Biochemist: What are we starting from?

Structural biologist: A nanobody against a SAP domain-containing protein from Bacillus. Every structure and binding outcome here is computed, not measured.

Biochemist: The target sequence is: MAENNQSLQTIEQKALRIFEINRQQAAAEEEKALLKNSIKSAMKENKITEHLLPLDGNSDLKISLNERKTKKVDKEELATDLGISTEAAGKKDVLIKKVEEGRLTHDQFLGYLYEETSEQVQVRKVNA

The starting nanobody, numbered sequentially rather than by an antibody scheme, is: EVQLVESGGGLVQAGGSLRLSCVASGITIEKGFIAWYRQPPGNERDWVATIVSSRTQYADSVKGRFTVSRDNAKNTLYLQMNSLEPEDTATYYCWDLFDLIWGQGTLVTVSS

Predicted complex (target, then binder):
Amino acid sequence: MAENNQSLQTIEQKALRIFEINRQQAAAEEEKALLKNSIKSAMKENKITEHLLPLDGNSDLKISLNERKTKKVDKEELATDLGISTEAAGKKDVLIKKVEEGRLTHDQFLGYLYEETSEQVQVRKVNA
Amino acid sequence: EVQLVESGGGLVQAGGSLRLSCVASGITIEKGFIAWYRQPPGNERDWVATIVSSRTQYADSVKGRFTVSRDNAKNTLYLQMNSLEPEDTATYYCWDLFDLIWGQGTLVTVSS
Repeated sequence: MAENNQSLQTIEQKALRIFEINRQQAAAEEEKALLKNSIKSAMKENKITEHLLPLDGNSDLKISLNERKTKKVDKEELATDLGISTEAAGKKDVLIKKVEEGRLTHDQFLGYLYEETSEQVQVRKVNA
Repeated sequence: EVQLVESGGGLVQAGGSLRLSCVASGITIEKGFIAWYRQPPGNERDWVATIVSSRTQYADSVKGRFTVSRDNAKNTLYLQMNSLEPEDTATYYCWDLFDLIWGQGTLVTVSS
């Protein structure tokens, strides 16, 4: 009983520490996202796509606003053509079965892809 | 996060053979919808081969010379390339169609 209580207390202490670490990471990611959005707005307003901020004599901080093109799947169109729900068209196991049945080919799948354009701020250390 | 890492590229003489590897993490290759593509210097990416479940498909230009296979225990996709020609010179990529993730590519150079 005492040894089991000690082991449970150790498990609980480690779990609480993981929870605290996860909470700190989430807060940091949220702040970073807010800062990047603020930088993006300022760079767009001033029509700036790149800026170098000196950190010291040997390195700079490179701040860049890049256009990012990403491909997405038109799940609604895919679902309609396969005769399934949009929710089902998002499931890999369902789509694999359609491929196995010969009702979805590589070329057909490519036909449901479309391109989204977004703007992203990057902040990177570079050597001077 | 899904990652694909290609390897096995290099310099080979025409008529030679080479096996490329695509190691996956974050997905199970056995249940993947994966394709090999290649990008010749100065050109667009071209489809080479696809594997999904038990189905394999090949571009006409590589049929009979290239074979795609899997090692599920290593979560790895292979492209066996035989009877290589100078026109096969390209950077070879694997592409996860479901997750829309590309690998970094591996360069294959076929000398005449």

How does it sit?

Structural biologist: Mostly against target helices. CDR3 covers a hydrophobic patch including target L95, I96, F109 and L110, and its D99 forms a salt bridge with target K92. CDR2 meets target V99 and E100, while CDR1's F33 and the framework's Y37 and W47 surround target H106. This is our first baseline.

Biochemist: What does I27E+T50D+F98Y do, across the three CDRs?

Structural biologist: It is predicted to impair binding, and no reliable pose emerges. Binder I27 and T50 only graze the target, whereas F98 nestles against target K92, L95, I96 and F109. A hydroxyl may suit that greasy site poorly, but either new acid could also be responsible.

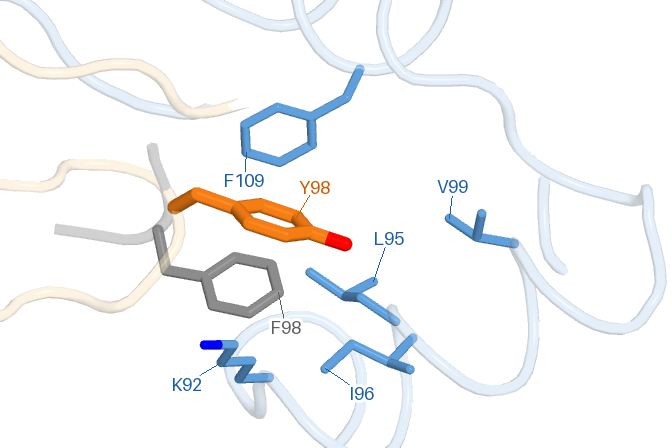
F98Y beside target K92, L95, I96 and F109, with the old side chain gray, the new one orange and target residues blue. Here and below, any dashes link polar atoms that lie close in one sampled model; the text follows the consensus of the predictions, so the two can differ.

Biochemist: And R55V, in CDR2?

Structural biologist: This mutant outperforms in silico and becomes the baseline. Arginine lies against target V99 and E100, hydrogen-bonding to their backbone. Valine keeps only the packing on V99, while binder T50 gains a hydrogen bond to target H106. A compact hydrophobe may cover V99 without the cost of immobilizing a long, charged chain.

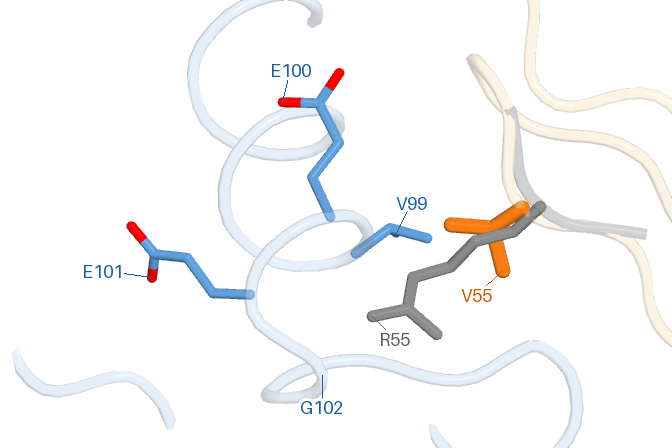
R55V beside target V99 and E100.

Biochemist: What about K31D, in CDR1?

Structural biologist: It is computed to be unfavorable. Lysine skims target D93 and I96; aspartate skims only I96. Losing a positive charge near D93 might matter, but such faint contacts explain little.

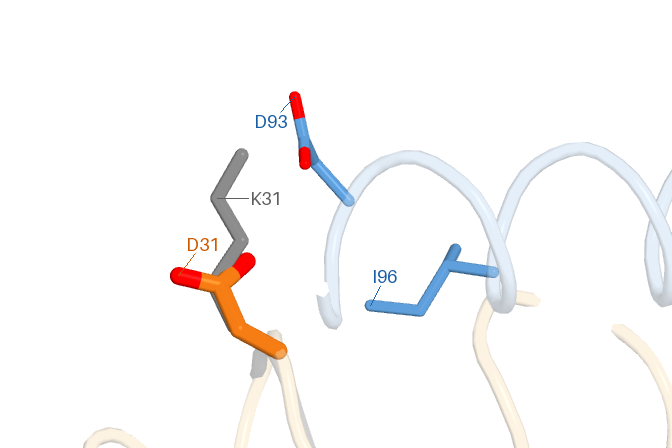
K31D near target D93 and I96.

Biochemist: Suppose it comes with a second CDR1 replacement, as K31D+F33M?

Structural biologist: Predicted binding is essentially unchanged, so the baseline stays. Binder D31 brushes target K92 and I96, and methionine retains phenylalanine's contact with target H106 but not F109. Since K31D alone does worse, the flexible methionine seems to compensate.

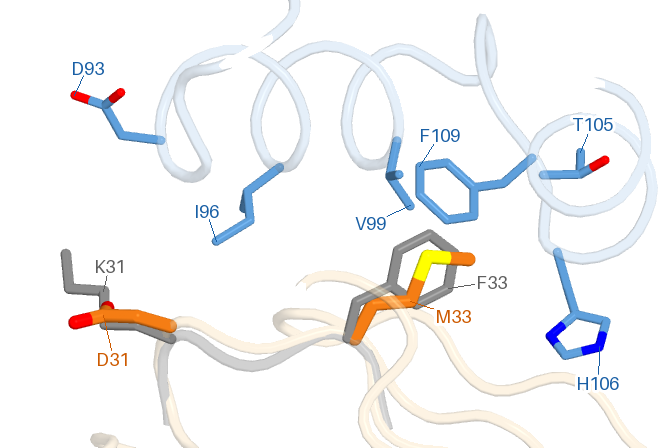
K31D+F33M with target I96, H106 and F109.

Biochemist: How does V52A+Q57E fare, in CDR2?

Structural biologist: The pair is predicted to improve binding and joins the baseline. Alanine still rests on target V99 but gives up valine's contact with I96. Where glutamine hardly reaches target T105 and H106, glutamate accepts a hydrogen bond from the H106 backbone. Binder F33's packing and T50's hydrogen bond to H106 disappear. The new backbone bond is a plausible gain, though neither replacement is tested alone.

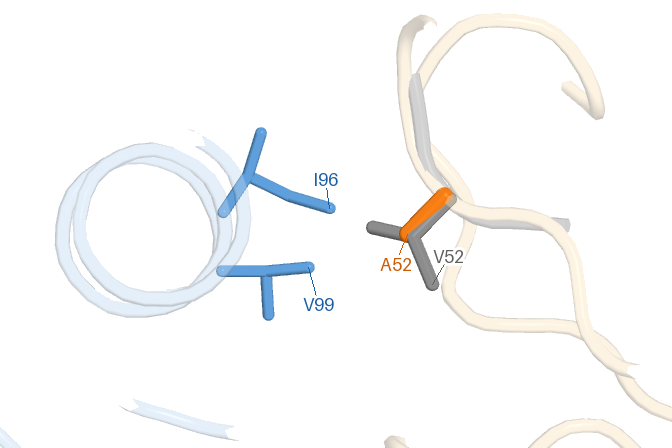
V52A beside target I96 and V99.

Biochemist: Back in CDR1, what happens with F33D?

Structural biologist: It underperforms badly in silico, with no dependable pose. In the baseline, the ring lies against target V99 and F109. A short, charged side chain presumably leaves those hydrophobic groups uncovered and is costly to bury.

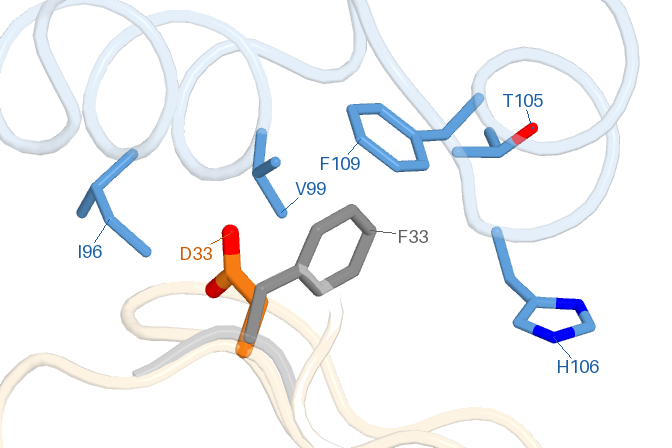
F33D overlaid on the earlier design's pose, near target V99 and F109.

Biochemist: And F33Y?

Structural biologist: It is computed to be about neutral and isn't kept. Tyrosine preserves both ring contacts and hydrogen-bonds to the backbone of target T105. Binder T50 and E57 gain contacts with target H106, but binder F98 loses target F109, so the changes may cancel.

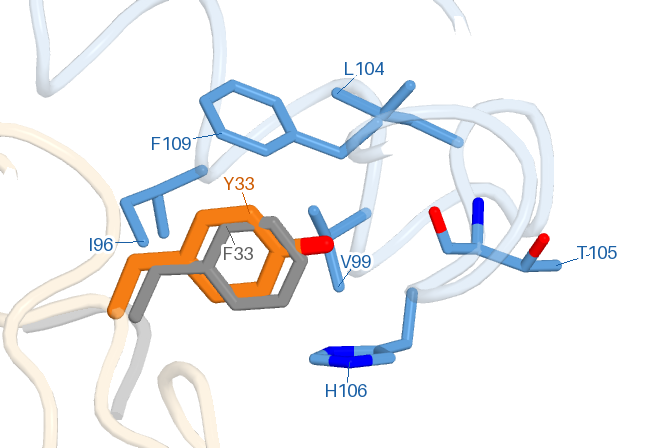
F33Y with target V99, T105 and F109.

Biochemist: What about G32E+S53D+L97D, one in each CDR?

Structural biologist: That mutant is predicted to impair binding severely, and it finds no convincing pose. Binder G32 lies just within reach of target I96, S53 hydrogen-bonds to target E100, and L97 presses on target H106 and F109. Repulsion from E100 and charge buried against F109 are both plausible, but can't be separated.

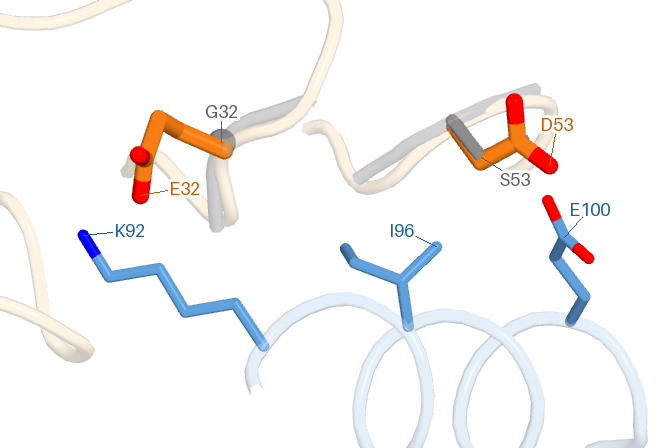
G32E and S53D overlaid on the earlier design's pose, near target K92, I96 and E100.

Biochemist: What does K31D+G32S+F33M do to CDR1?

Structural biologist: It is computed to be favorable, giving a new baseline. Binder D31 and S32 lightly touch target K92 as well as I96, and methionine trades the ring's contacts with target V99 and F109 for H106. Binder S53, E57 and F98 gain packing on target I96, H106 and L104, respectively, although binder L100 loses target K71. The interface seems to resettle. K31D+F33M is neutral earlier, but CDR2 has since changed, so serine can't take sole credit.

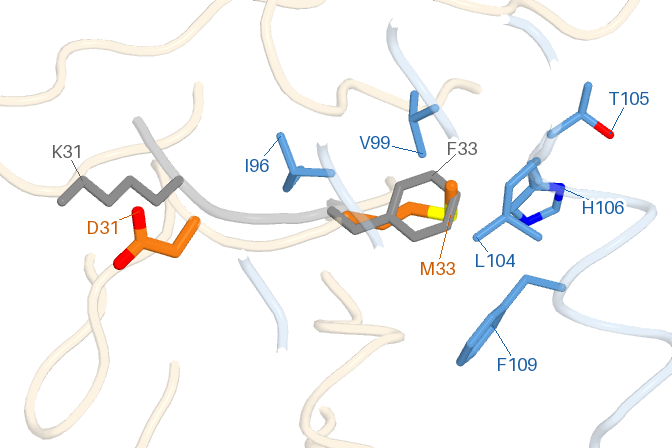
K31D and F33M with target I96, V99, H106 and F109.

Biochemist: Then M33T, in the same loop?

Structural biologist: It is computed to be strongly unfavorable. Methionine's packing on target H106 gives way to no trustworthy pose at all. Since phenylalanine, tyrosine and methionine are tolerated while aspartate and threonine are not, this position probably needs a large, mostly nonpolar side chain.

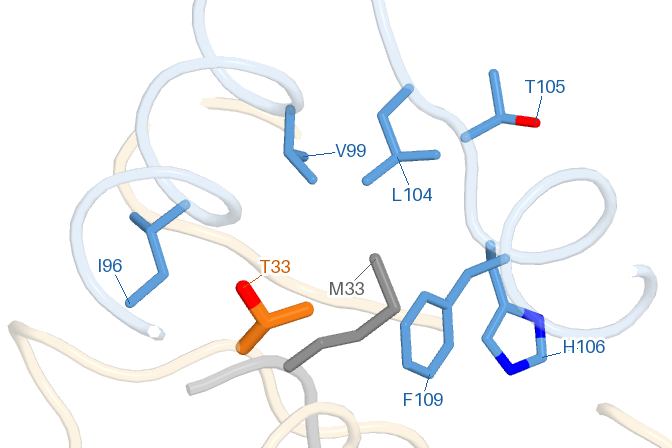
M33T near target V99, H106 and F109.

Biochemist: How about L97H+F98H, in CDR3?

Structural biologist: The mutant underperforms by a wide margin in silico. Binder H97 keeps target F109 but loses leucine's contacts with H106 and L110. Binder H98 retains target K92 and hydrogen-bonds to the G90 backbone, but abandons L95, I96, L104 and F109. Binder D99's salt bridge also goes. Polar rings appear to be poor cover for this hydrophobic patch, despite new hydrogen bonds.

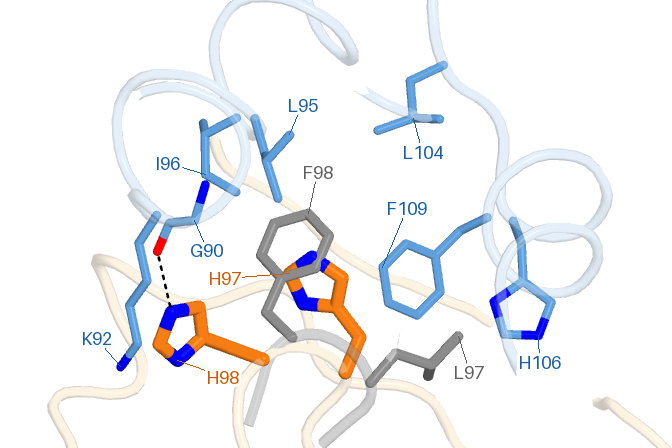
L97H+F98H with target G90, K92, L95, I96 and F109.

Biochemist: And D31Y, in CDR1?

Structural biologist: Predicted binding hardly moves, and aspartate stays. Both side chains only graze target K92 and I96, as expected at the interface's edge. A new hydrogen bond from binder T28's backbone to target K92, and M33 packing on target T105, bring no net benefit.

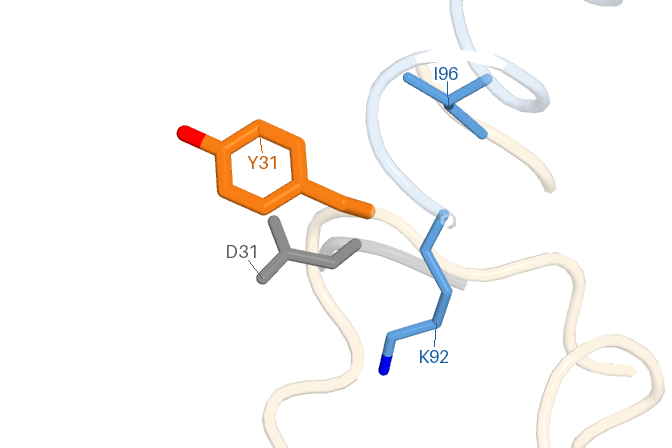
D31Y near target K92 and I96.

Biochemist: What does W95E+L97H do in CDR3?

Structural biologist: It is predicted to impair binding greatly. Tryptophan covers target L110 and L113, whereas glutamate makes no lasting contact. Binder H97 hydrogen-bonds to target H106 and still meets F109, but loses L110. Binder W47 and T50 also bond to H106, while Y37 lets go. Uncovering the target's leucines probably costs more than these bonds return.

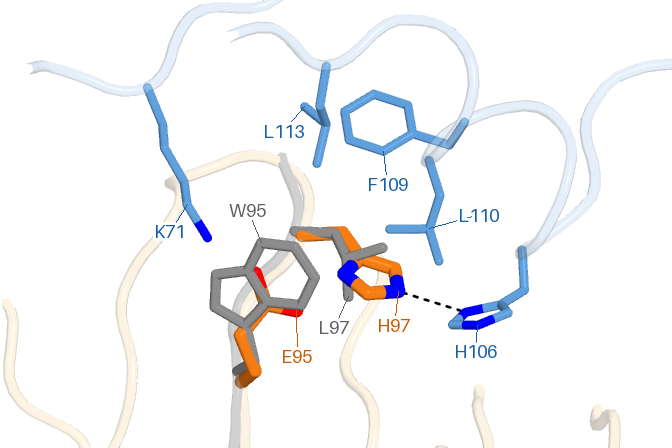
W95E+L97H with target H106, F109, L110 and L113.

Biochemist: And V55I+L97I+D99N, spanning CDR2 and CDR3?

Structural biologist: In silico, it underperforms. Binder I55 still meets target V99, but I97 misses target L110, and neutral N99 cannot keep the salt bridge to target K92. Binder A52 and E57 also lose their contacts. These are conservative replacements, so exact shape or charge may matter, though no single culprit is isolated.

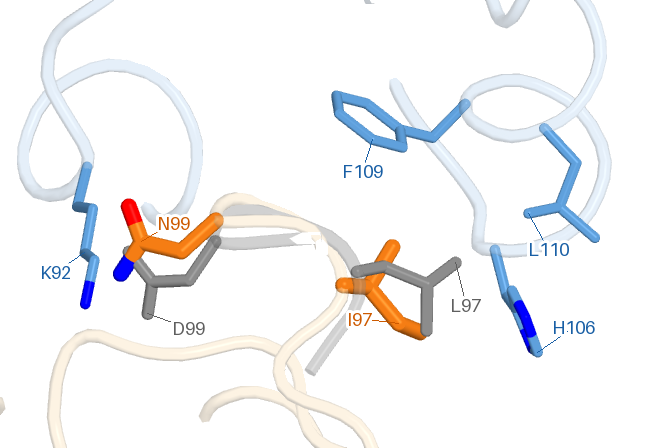
L97I and D99N with target K92, H106, F109 and L110.

Biochemist: What about F98M alone, in CDR3?

Structural biologist: That replacement is computed to be unfavorable. Methionine keeps target K92, L95, I96 and F109 but loses L104, and binder S53 slips off I96. A broad, rigid ring apparently fills this site better than a flexible chain.

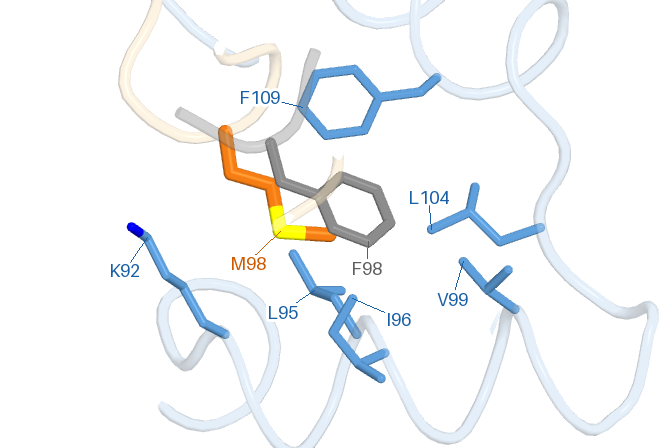
F98M with target L95, I96, L104 and F109.

Biochemist: And next door, D99P?

Structural biologist: Proline is predicted to impair binding sharply. Aspartate's packing and salt bridge with target K92 vanish, and binder M33 and E57 stop packing on target H106. Binder S32 bonds to K92 instead, apparently an inadequate substitute. Proline may also distort CDR3, so charge need not be the whole explanation.

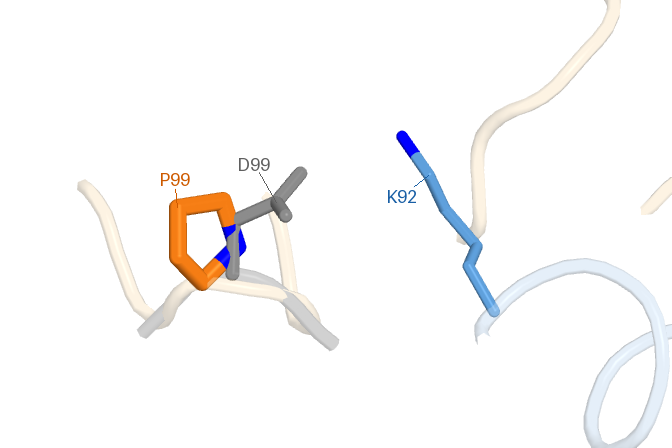
D99P near target K92.

Biochemist: Which design comes out best?

Structural biologist: The one carrying K31D+G32S+F33M+V52A+R55V+Q57E. It far outperforms the start in silico, with a moderately confident interface. Its sequence is: EVQLVESGGGLVQAGGSLRLSCVASGITIEDSMIAWYRQPPGNERDWVATIASSVTEYADSVKGRFTVSRDNAKNTLYLQMNSLEPEDTATYYCWDLFDLIWGQGTLVTVSS

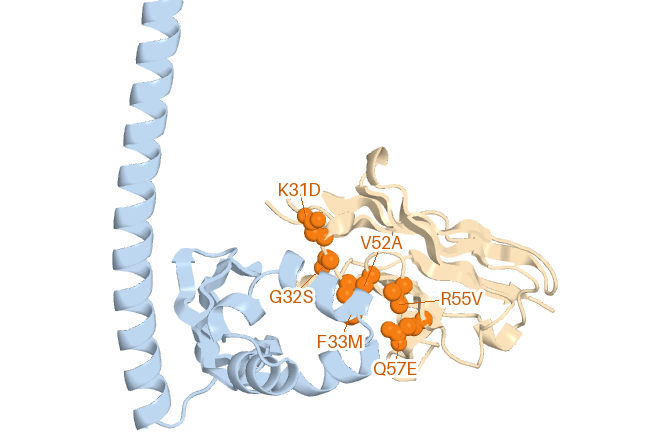
The final complex, with the target pale blue, the binder pale orange and side chains that differ from the start as orange spheres.

Biochemist: So what does this target want?

Structural biologist: The predictions favor a hydrophobic CDR3: binder W95 on target L110 and L113, L97 on H106, F109 and L110, and F98 among L95, I96, L104 and F109. Beside these, they favor acidic binder D99 facing target K92. Binder position 33 appears to need nonpolar bulk, helping Y37 and W47 enclose target H106. In CDR2, the favored arrangement has compact A52 and V55 against target V99, with S53 hydrogen-bonding to target E100 and E57 to the H106 backbone.

The models argue against short polar residues at binder position 33, proline at 99, and charged or polar replacements in CDR3's hydrophobic core, though that last evidence comes from combined replacements. Extra hydrogen bonds do not appear to make up for lost hydrophobic cover.